# Editing a minibinder against a bacterial RNA methylase domain protein

The target is a bacterial ribosomal RNA adenine methylase transferase N-terminal domain-containing protein.

Target sequence: MEKILFIKEFMKNWNEVGSITPSSWFLIQKMLRTIDFDTARIIVEIGAGSGCITRELLKNMKTDSQLIIFETNTEFYRELKKIHDSRITVHNEPAVNIRKQLGGKQVDHIVSGIPLATLSPEDKENLLVICYKTLMPQGQYIQFQYSLESRGNLKNIFDEVKIGFTPLNIPPAFVYTCIKNKRAGESPVTPFDESRLRETIAAR

Starting minibinder, 72 residues: MTEQEKLMAYAARVEELSARKYIELEAQGEGNPAMRFFIAKNQAVAEEYKDDLSPENFKKMVEKLEAVAKEF

A model of the two together, with the target as the first chain:
Amino acid sequence: MEKILFIKEFMKNWNEVGSITPSSWFLIQKMLRTIDFDTARIIVEIGAGSGCITRELLKNMKTDSQLIIFETNTEFYRELKKIHDSRITVHNEPAVNIRKQLGGKQVDHIVSGIPLATLSPEDKENLLVICYKTLMPQGQYIQFQYSLESRGNLKNIFDEVKIGFTPLNIPPAFVYTCIKNKRAGESPVTPFDESRLRETIAAR
Amino acid sequence: MTEQEKLMAYAARVEELSARKYIELEAQGEGNPAMRFFIAKNQAVAEEYKDDLSPENFKKMVEKLEAVAKEF
């Protein structure tokens, strides 16, 4: 989609009270631009907060697709539940419960607003491993952060990590697009030790 | 084209310029001093405007962000 078309659509929303701010628009568009919404069937959002990204996801998602949200903050959970859309499911649970709630199903994309820097090293690794296991092959984990601190953690778990930058957010933001390229029998760590990876994932 | 639309088109060009500069600096290696200063200067501009982002102040912020990108 052309940048001019995106600008015109944004300008319609900017004049509405309570909509996306000009600076957050650039962050959200950078997060979502790698999602092929024509093929995405199940998207998980973790750390949805007030629902700014949630609303943009729903605007782009097909009518037969699902958005599954994990949000621990009860006040945000209540606000998210007010969204009247048959495609959305909202869980007032921590993101580590993804596999429990999905019953082992895999998803096309995971979009994360969880500030990784606030997690202990162990909790960060556990969450990222769970997200990796939950993604379908070629699936994407898309995360914004305000620093490059967690770059190594993401590169250790995902097969490809692309980092974009936008200065048009307060504060400026990095967008991590992390890709699971593996098919059955492949490992994100090394091709010779899939059992070690599986033991790590199973222990979490 | 309205003044707000012109402003957003300008902001989009500056965002693209800055994003490309980030990629160029990243390609020079992790821990690159120029990348550290680039990030810090963008952070300083955002800090200046964090409490008052009127359309006029947004325009001023974008102008300063462009200057940072062109410096590097």

All structures and binding outcomes here are computed predictions, with no measurements behind them.

1. The first mutant carries Ala9Gly, in binder helix 1, where alanine only grazes target Ile7. Its predicted binding is equivalent to that of the starting design, which remains the incumbent. Glycine keeps the same glancing contact, so the methyl group probably contributes little.

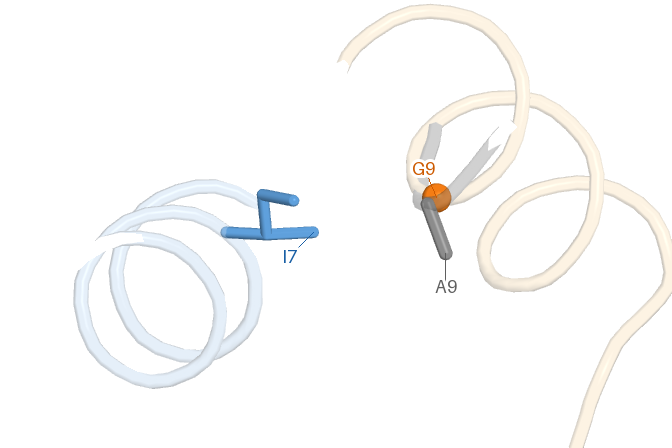
Ala9Gly beside target Ile7, with the old side chain in gray, the new one in orange and the target in blue. These views use one predicted model apiece and draw its polar contacts as dashes; some don't hold up in repeat predictions, and the text doesn't count them.

2. This mutant combines Glu15Pro, Met35Tyr, Phe58Leu and Leu65Lys. Glu15, in helix 1, lies against target Phe26 and Leu168, pairs with Lys30 and hydrogen-bonds to Thr166. In helix 3, Phe58 touches target Pro22 and Leu65 covers target Pro167 and Leu168; Met35 has no lasting partner. The interface is predicted to become much weaker, and no reliable pose emerges. Proline within a helix and a charge on a hydrophobic patch are both plausible causes.

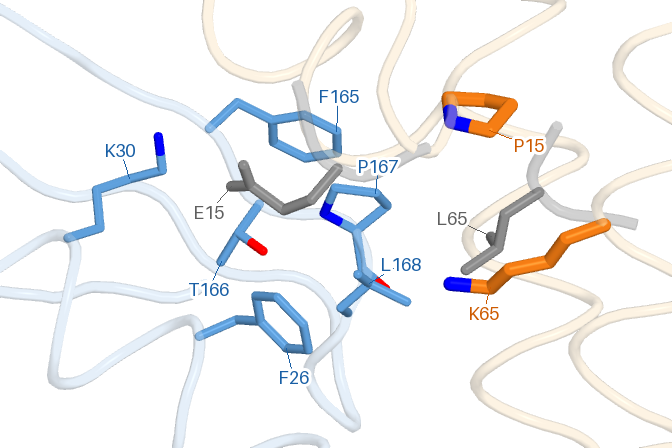
Glu15Pro and Leu65Lys, overlaid on the earlier pose, near target Phe26, Lys30, Pro167 and Leu168.

3. Ala19Asn replaces a helix 1 alanine that just reaches target Lys30 and Phe165. The mutant is predicted to be a better binder and becomes the incumbent. Asn19 hydrogen-bonds to the backbone of target Phe165, while binder Met8 loses target Met11. The amide probably helps by satisfying an exposed backbone group on the target strand.

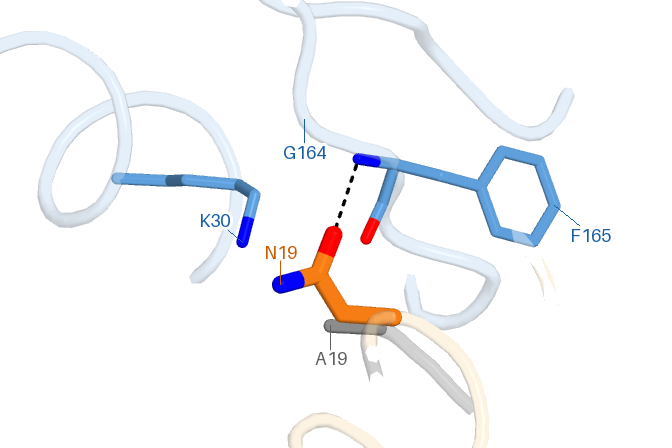
Ala19Asn with target Lys30, Gly164 and Phe165.

4. Next come Gln4Ser, Tyr22Asp, Ile23Leu and Ile39Leu. In helix 1, Gln4 rests on target Met11, Tyr22 covers target Ile163, Phe165 and Phe174, and Ile23 brushes target Ile163; Ile39, in helix 2, meets target Phe174. The set is computed to lower affinity sharply. Leu39 keeps its partner, but the other edited residues have none. The pose shifts: binder Met8 and Ala11 leave target Phe26, Ser18 leaves target Pro167, and Phe58 gains target Phe10. I suspect the carboxylate replacing a ring on hydrophobic surface, though that edit is not isolated.

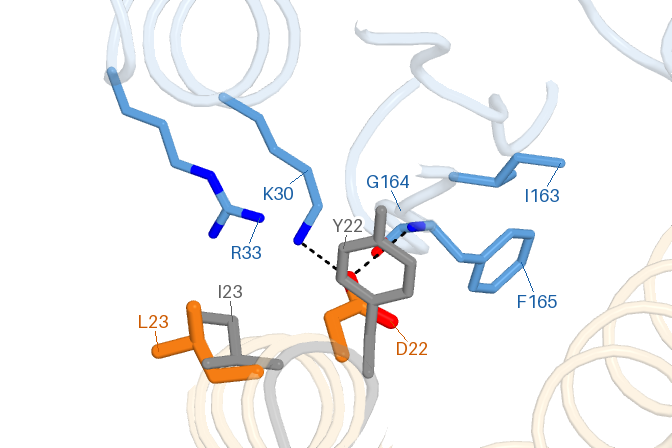
Tyr22Asp and Ile23Leu near target Ile163, Gly164 and Phe165, with the old binder overlaid on the new pose.

5. Here the edits are Met1Gln, Glu5Ala, Glu26Trp and Leu65Ile. Met1 has no steady partner, Glu5 lies on target Ile7 and Met11, Glu26 forms a salt bridge with target Arg151, and Leu65 touches target Pro167. The modelled hold on the target is looser. Trp26 trades the salt bridge for packing against target Ile163, Ala5 scarcely reaches its old partners, and Ile65 adds target Leu168. Binder Tyr22 and Met61 also find new contacts, but these gains apparently do not repay the losses.

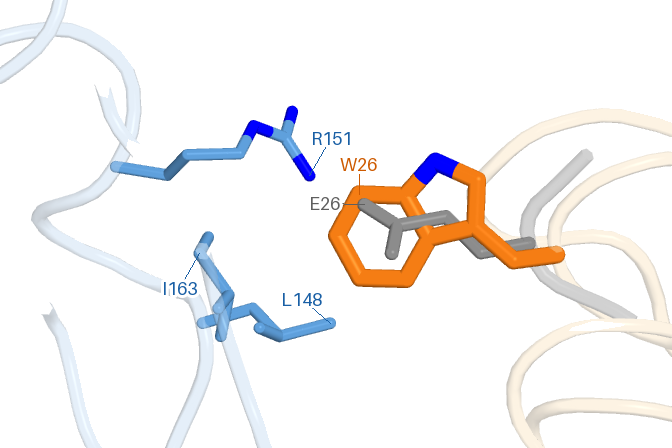
Glu26Trp with target Leu148, Arg151 and Ile163.

6. Gln4Lys changes the residue resting on target Met11 at the start of helix 1. It is expected to leave complex formation essentially unaffected, and the incumbent stays. Lysine makes the same contact, presumably because its aliphatic stem serves as well as glutamine's.

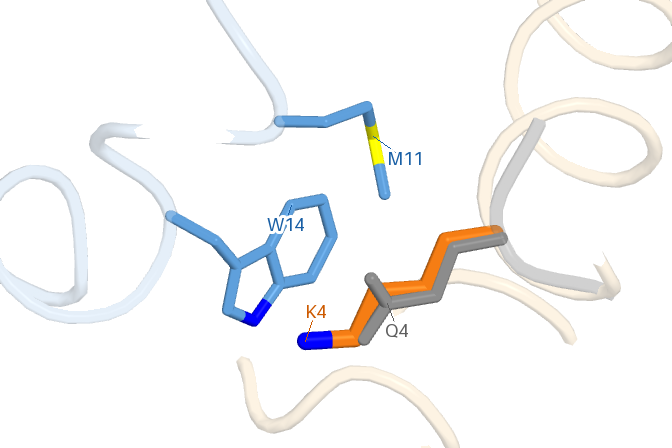
Gln4Lys with target Met11 and Trp14.

7. Phe58Tyr adds a hydroxyl to the helix 3 ring that sits against target Pro22. Set against the incumbent, its predicted binding is far worse. The mutant cannot be placed with confidence, so contacts offer no explanation. My guess is that this nonpolar site has neither room nor a partner for the hydroxyl.

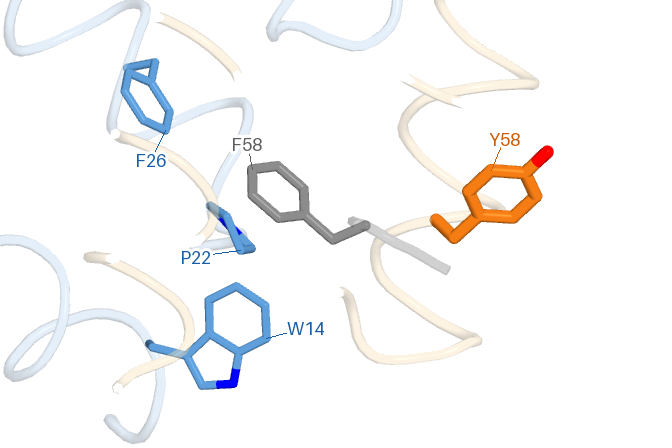
Phe58Tyr, overlaid on the earlier pose, with target Trp14, Pro22 and Phe26.

8. Gln4Lys, Glu15Asp, Tyr22Phe and Gln28Arg all fall in helix 1. In the incumbent, Gln4 touches target Met11, Glu15 hydrogen-bonds to target Thr166 and leans on Leu168, Tyr22 covers target Ile163, Phe165 and Phe174, and Gln28 has no partner. The interface is predicted to become stronger, and all four edits join Asn19 in the new incumbent. Asp15 keeps the hydrogen bond and recovers the contact with target Phe26 and the Lys30 salt bridge seen in the starting design. Phe22 adds target Leu148 and Gly164, while Lys4 and Arg28 gain nothing. Elsewhere, binder Phe58 gains target Leu168 and Met61 loses target Ile170. The shorter acid and the less polar ring are plausible contributors, but neither is tested alone.

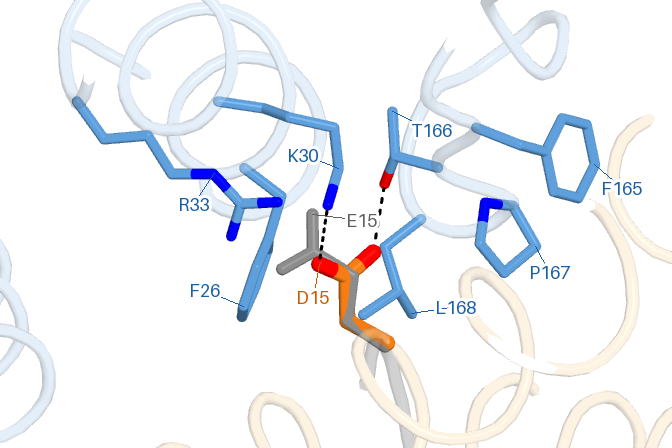
Glu15Asp with target Phe26, Lys30, Thr166 and Leu168.

9. This mutant carries Ala9Gly, Ala11Arg, Asp15Gln and Lys50Met. Ala9 and Lys50 skim target Ile7 and Ile170 respectively, Ala11 sits against target Phe26, and Asp15 links target Lys30 and Thr166. It is predicted to be a much poorer binder than the incumbent, with no dependable pose. Glycine at 9 is tolerated alone in the starting design, so suspicion falls more on arginine crowding target Phe26 or on the lost charge at 15.

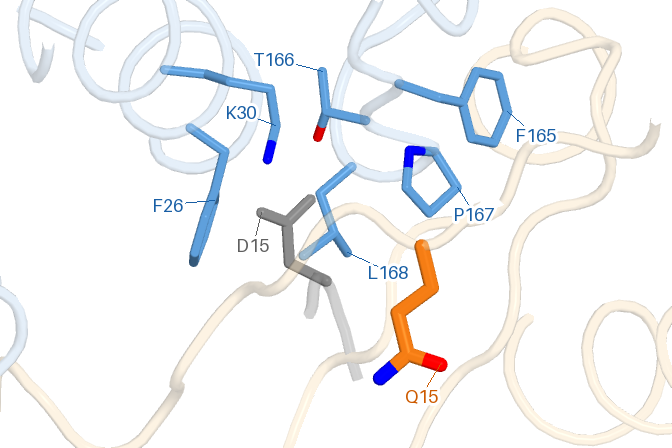
Asp15Gln, overlaid on the earlier pose, with target Phe26, Lys30 and Thr166.

10. Asp15Ser alone removes the carboxylate that engages target Lys30 and Thr166, beside Phe26 and Leu168. The edit is computed to lower affinity. Serine retains only target Leu168; binder Ala12 picks up target Phe26, and Asn42 loses target Pro167. Short and uncharged, serine probably cannot stand in for either polar interaction.

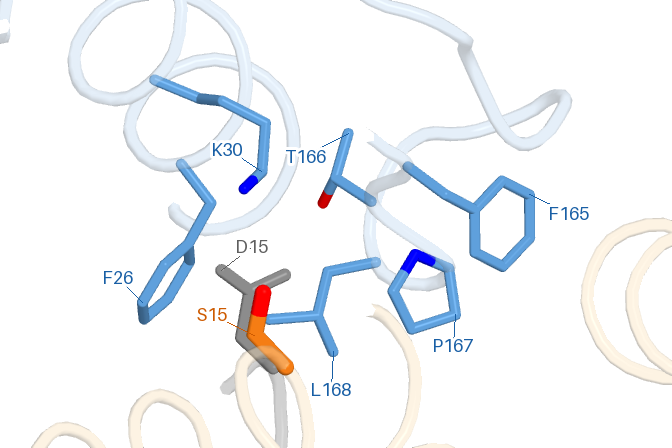
Asp15Ser with target Phe26, Lys30, Thr166 and Leu168.

11. Met8Phe, Phe22Tyr, Gln43Phe and Phe58Tyr come together. Met8 nestles among target Ile7, Phe10, Trp14 and Phe26, Phe22 covers the patch around target Phe165, Gln43 touches target Pro172, and Phe58 meets target Pro22 and Leu168. The expected hold is far looser, and the complex has no trustworthy model. Phe58Tyr, damaging alone in mutant 7, could account for this, so we learn little about the others.

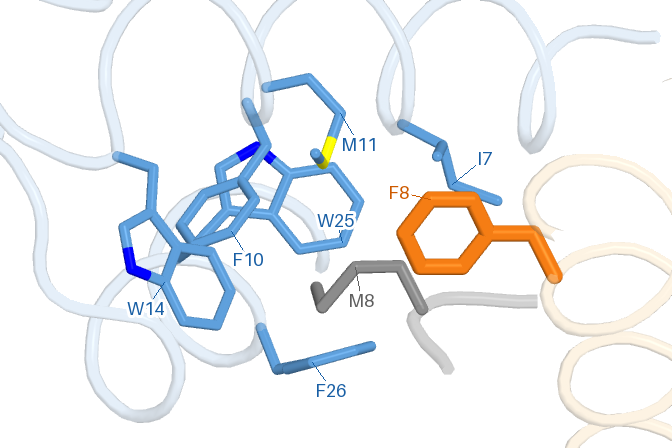
Met8Phe, overlaid on the earlier pose, with target Ile7, Phe10, Trp14 and Phe26.

12. The next set is Ala12Ser, Asp15Val, Pro55Glu and Val62Leu. Ala12 lightly touches target Ile7 and Phe26, and Asp15 holds target Lys30 and Thr166. In helix 3, Pro55 lies against target Trp14 and Val62 grazes target Leu168. The prediction strongly disfavors complex formation and gives no convincing pose. Valine cannot make aspartate's polar interactions, and glutamate may suit the tryptophan less than proline does, but the effects cannot be separated.

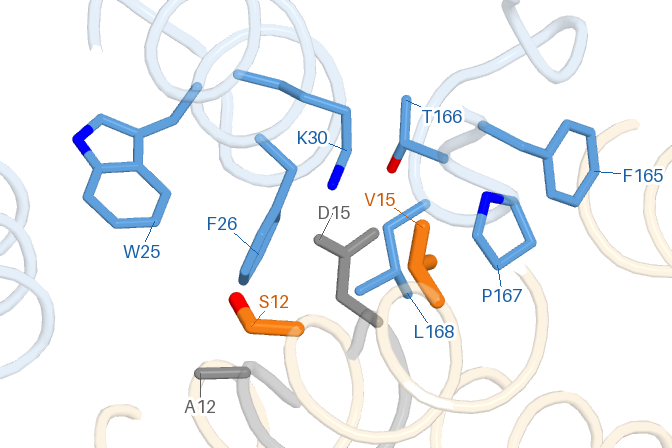
Asp15Val and Ala12Ser, overlaid on the earlier pose, with target Phe26, Lys30 and Thr166.

13. Ala9Glu puts a longer, charged side chain where alanine skims target Ile7. Predicted binding is about equal to the incumbent's, and the edit is not kept. Glutamate now rests against that isoleucine, but an extra contact at what looks like the rim seems to be worth little.

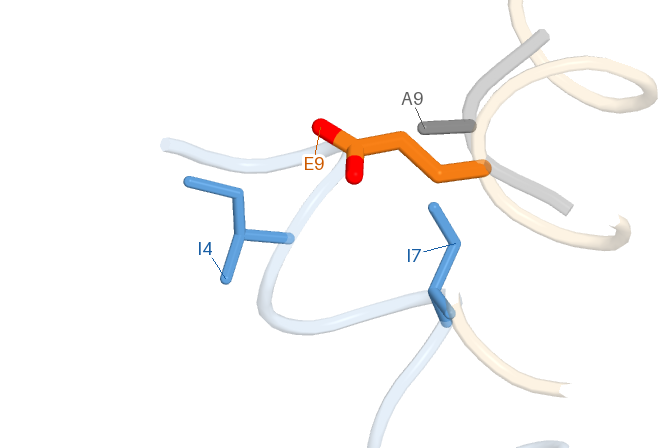
Ala9Glu with target Ile4 and Ile7.

14. Ala46Ser alters a helix 2 residue tucked against Ile170 and Pro172 in a target loop. The modelled interface becomes neither appreciably stronger nor weaker, so alanine stays. Serine keeps target Pro172 and loses Ile170, and is probably small enough to fit at little cost.

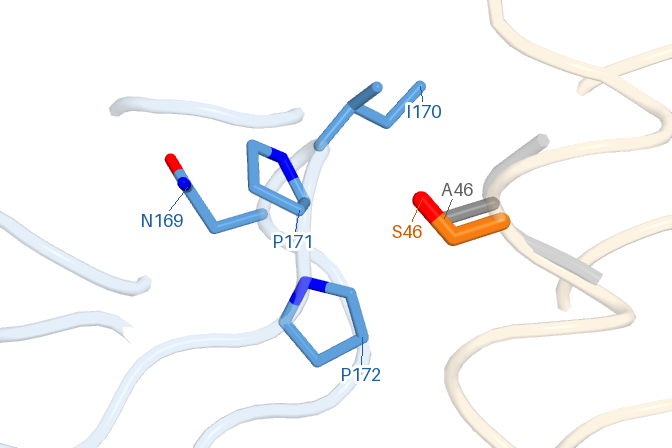
Ala46Ser with the target loop from Asn169 to Pro172.

15. Ala46Ser now accompanies Phe38Leu, Pro55Glu and Leu65Ala. Ala46 faces target Ile170 and Pro172, Phe38 in helix 2 meets target Phe165, Pro55 touches target Trp14, and Leu65 covers target Pro167 and Leu168. This is predicted to be a far poorer binder, and its placement is uncertain. Since serine is tolerated alone, the loss probably comes from disturbing one or more of the other hydrophobic contacts.

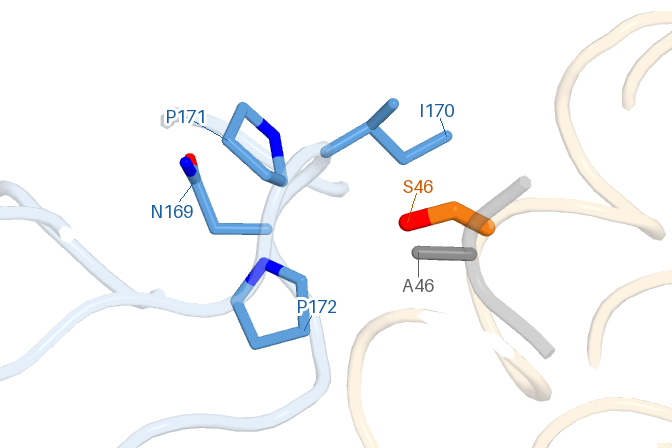
Ala46Ser, overlaid on the earlier pose, with target Ile170, Pro171 and Pro172.

16. Lys4Glu reverses the charge of the residue lying on target Met11. It is computed to lower affinity greatly. Glu4 leaves that methionine and only brushes target Ile4, while binder Met8 loses target Phe10 and Phe58 loses target Leu168. Glutamine and lysine fare alike here, so the acid itself seems a likelier cause than the missing positive charge, although the contacts do not fully explain so large an effect.

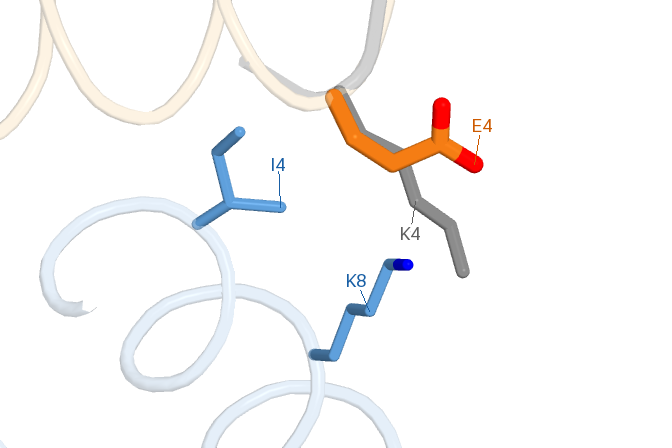
Lys4Glu near target Ile4 and Lys8, with the old binder overlaid on the new pose.

The best design overall is mutant 8, which carries Gln4Lys, Glu15Asp, Ala19Asn, Tyr22Phe and Gln28Arg. It is predicted to bind better than the starting design, and its interface is modelled with confidence.

Final sequence: MTEKEKLMAYAARVDELSNRKFIELEARGEGNPAMRFFIAKNQAVAEEYKDDLSPENFKKMVEKLEAVAKEF

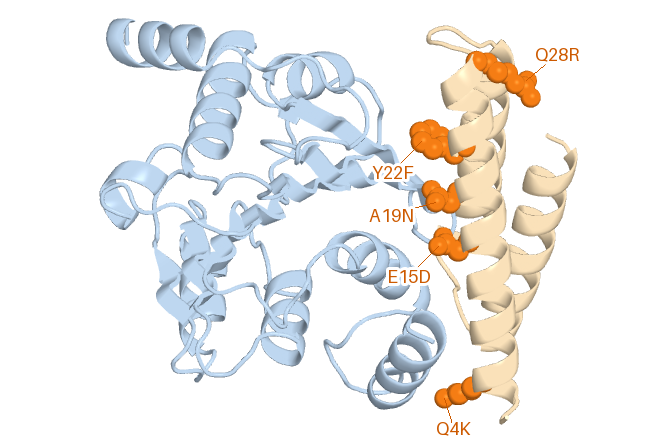
The final complex, with the target in pale blue, the binder in pale orange and the side chains that differ from the start as orange spheres.

The predictions favor a largely hydrophobic binder face with a few well-placed polar groups. On helix 1, they favor an acid at 15 for target Lys30 and Thr166, and asparagine at 19 for the backbone of target Phe165, the only gain traced to a single edit. Binder Glu26 and Glu30 pair with target Arg151, though neither is tested alone. The hydrophobic target strands around Phe165 and Phe174 take aromatic rings at 22 and 38 and an aliphatic residue at 39. Binder Met8, Ala11, Pro55 and Phe58 cover the target's helical patch around Trp14, Pro22 and Phe26, while Leu53, Leu65 and a small residue at 46 meet the target loop from Pro167 to Pro172.

Binder position 9 accepts glycine, alanine or glutamate, and position 4 accepts glutamine or lysine. The predictions argue directly against glutamate at 4, serine at 15 and tyrosine at 58. Less certainly, because the evidence comes from combined edits, they also disfavor other uncharged residues at 15 and charges at 11, 22, 55 or 65.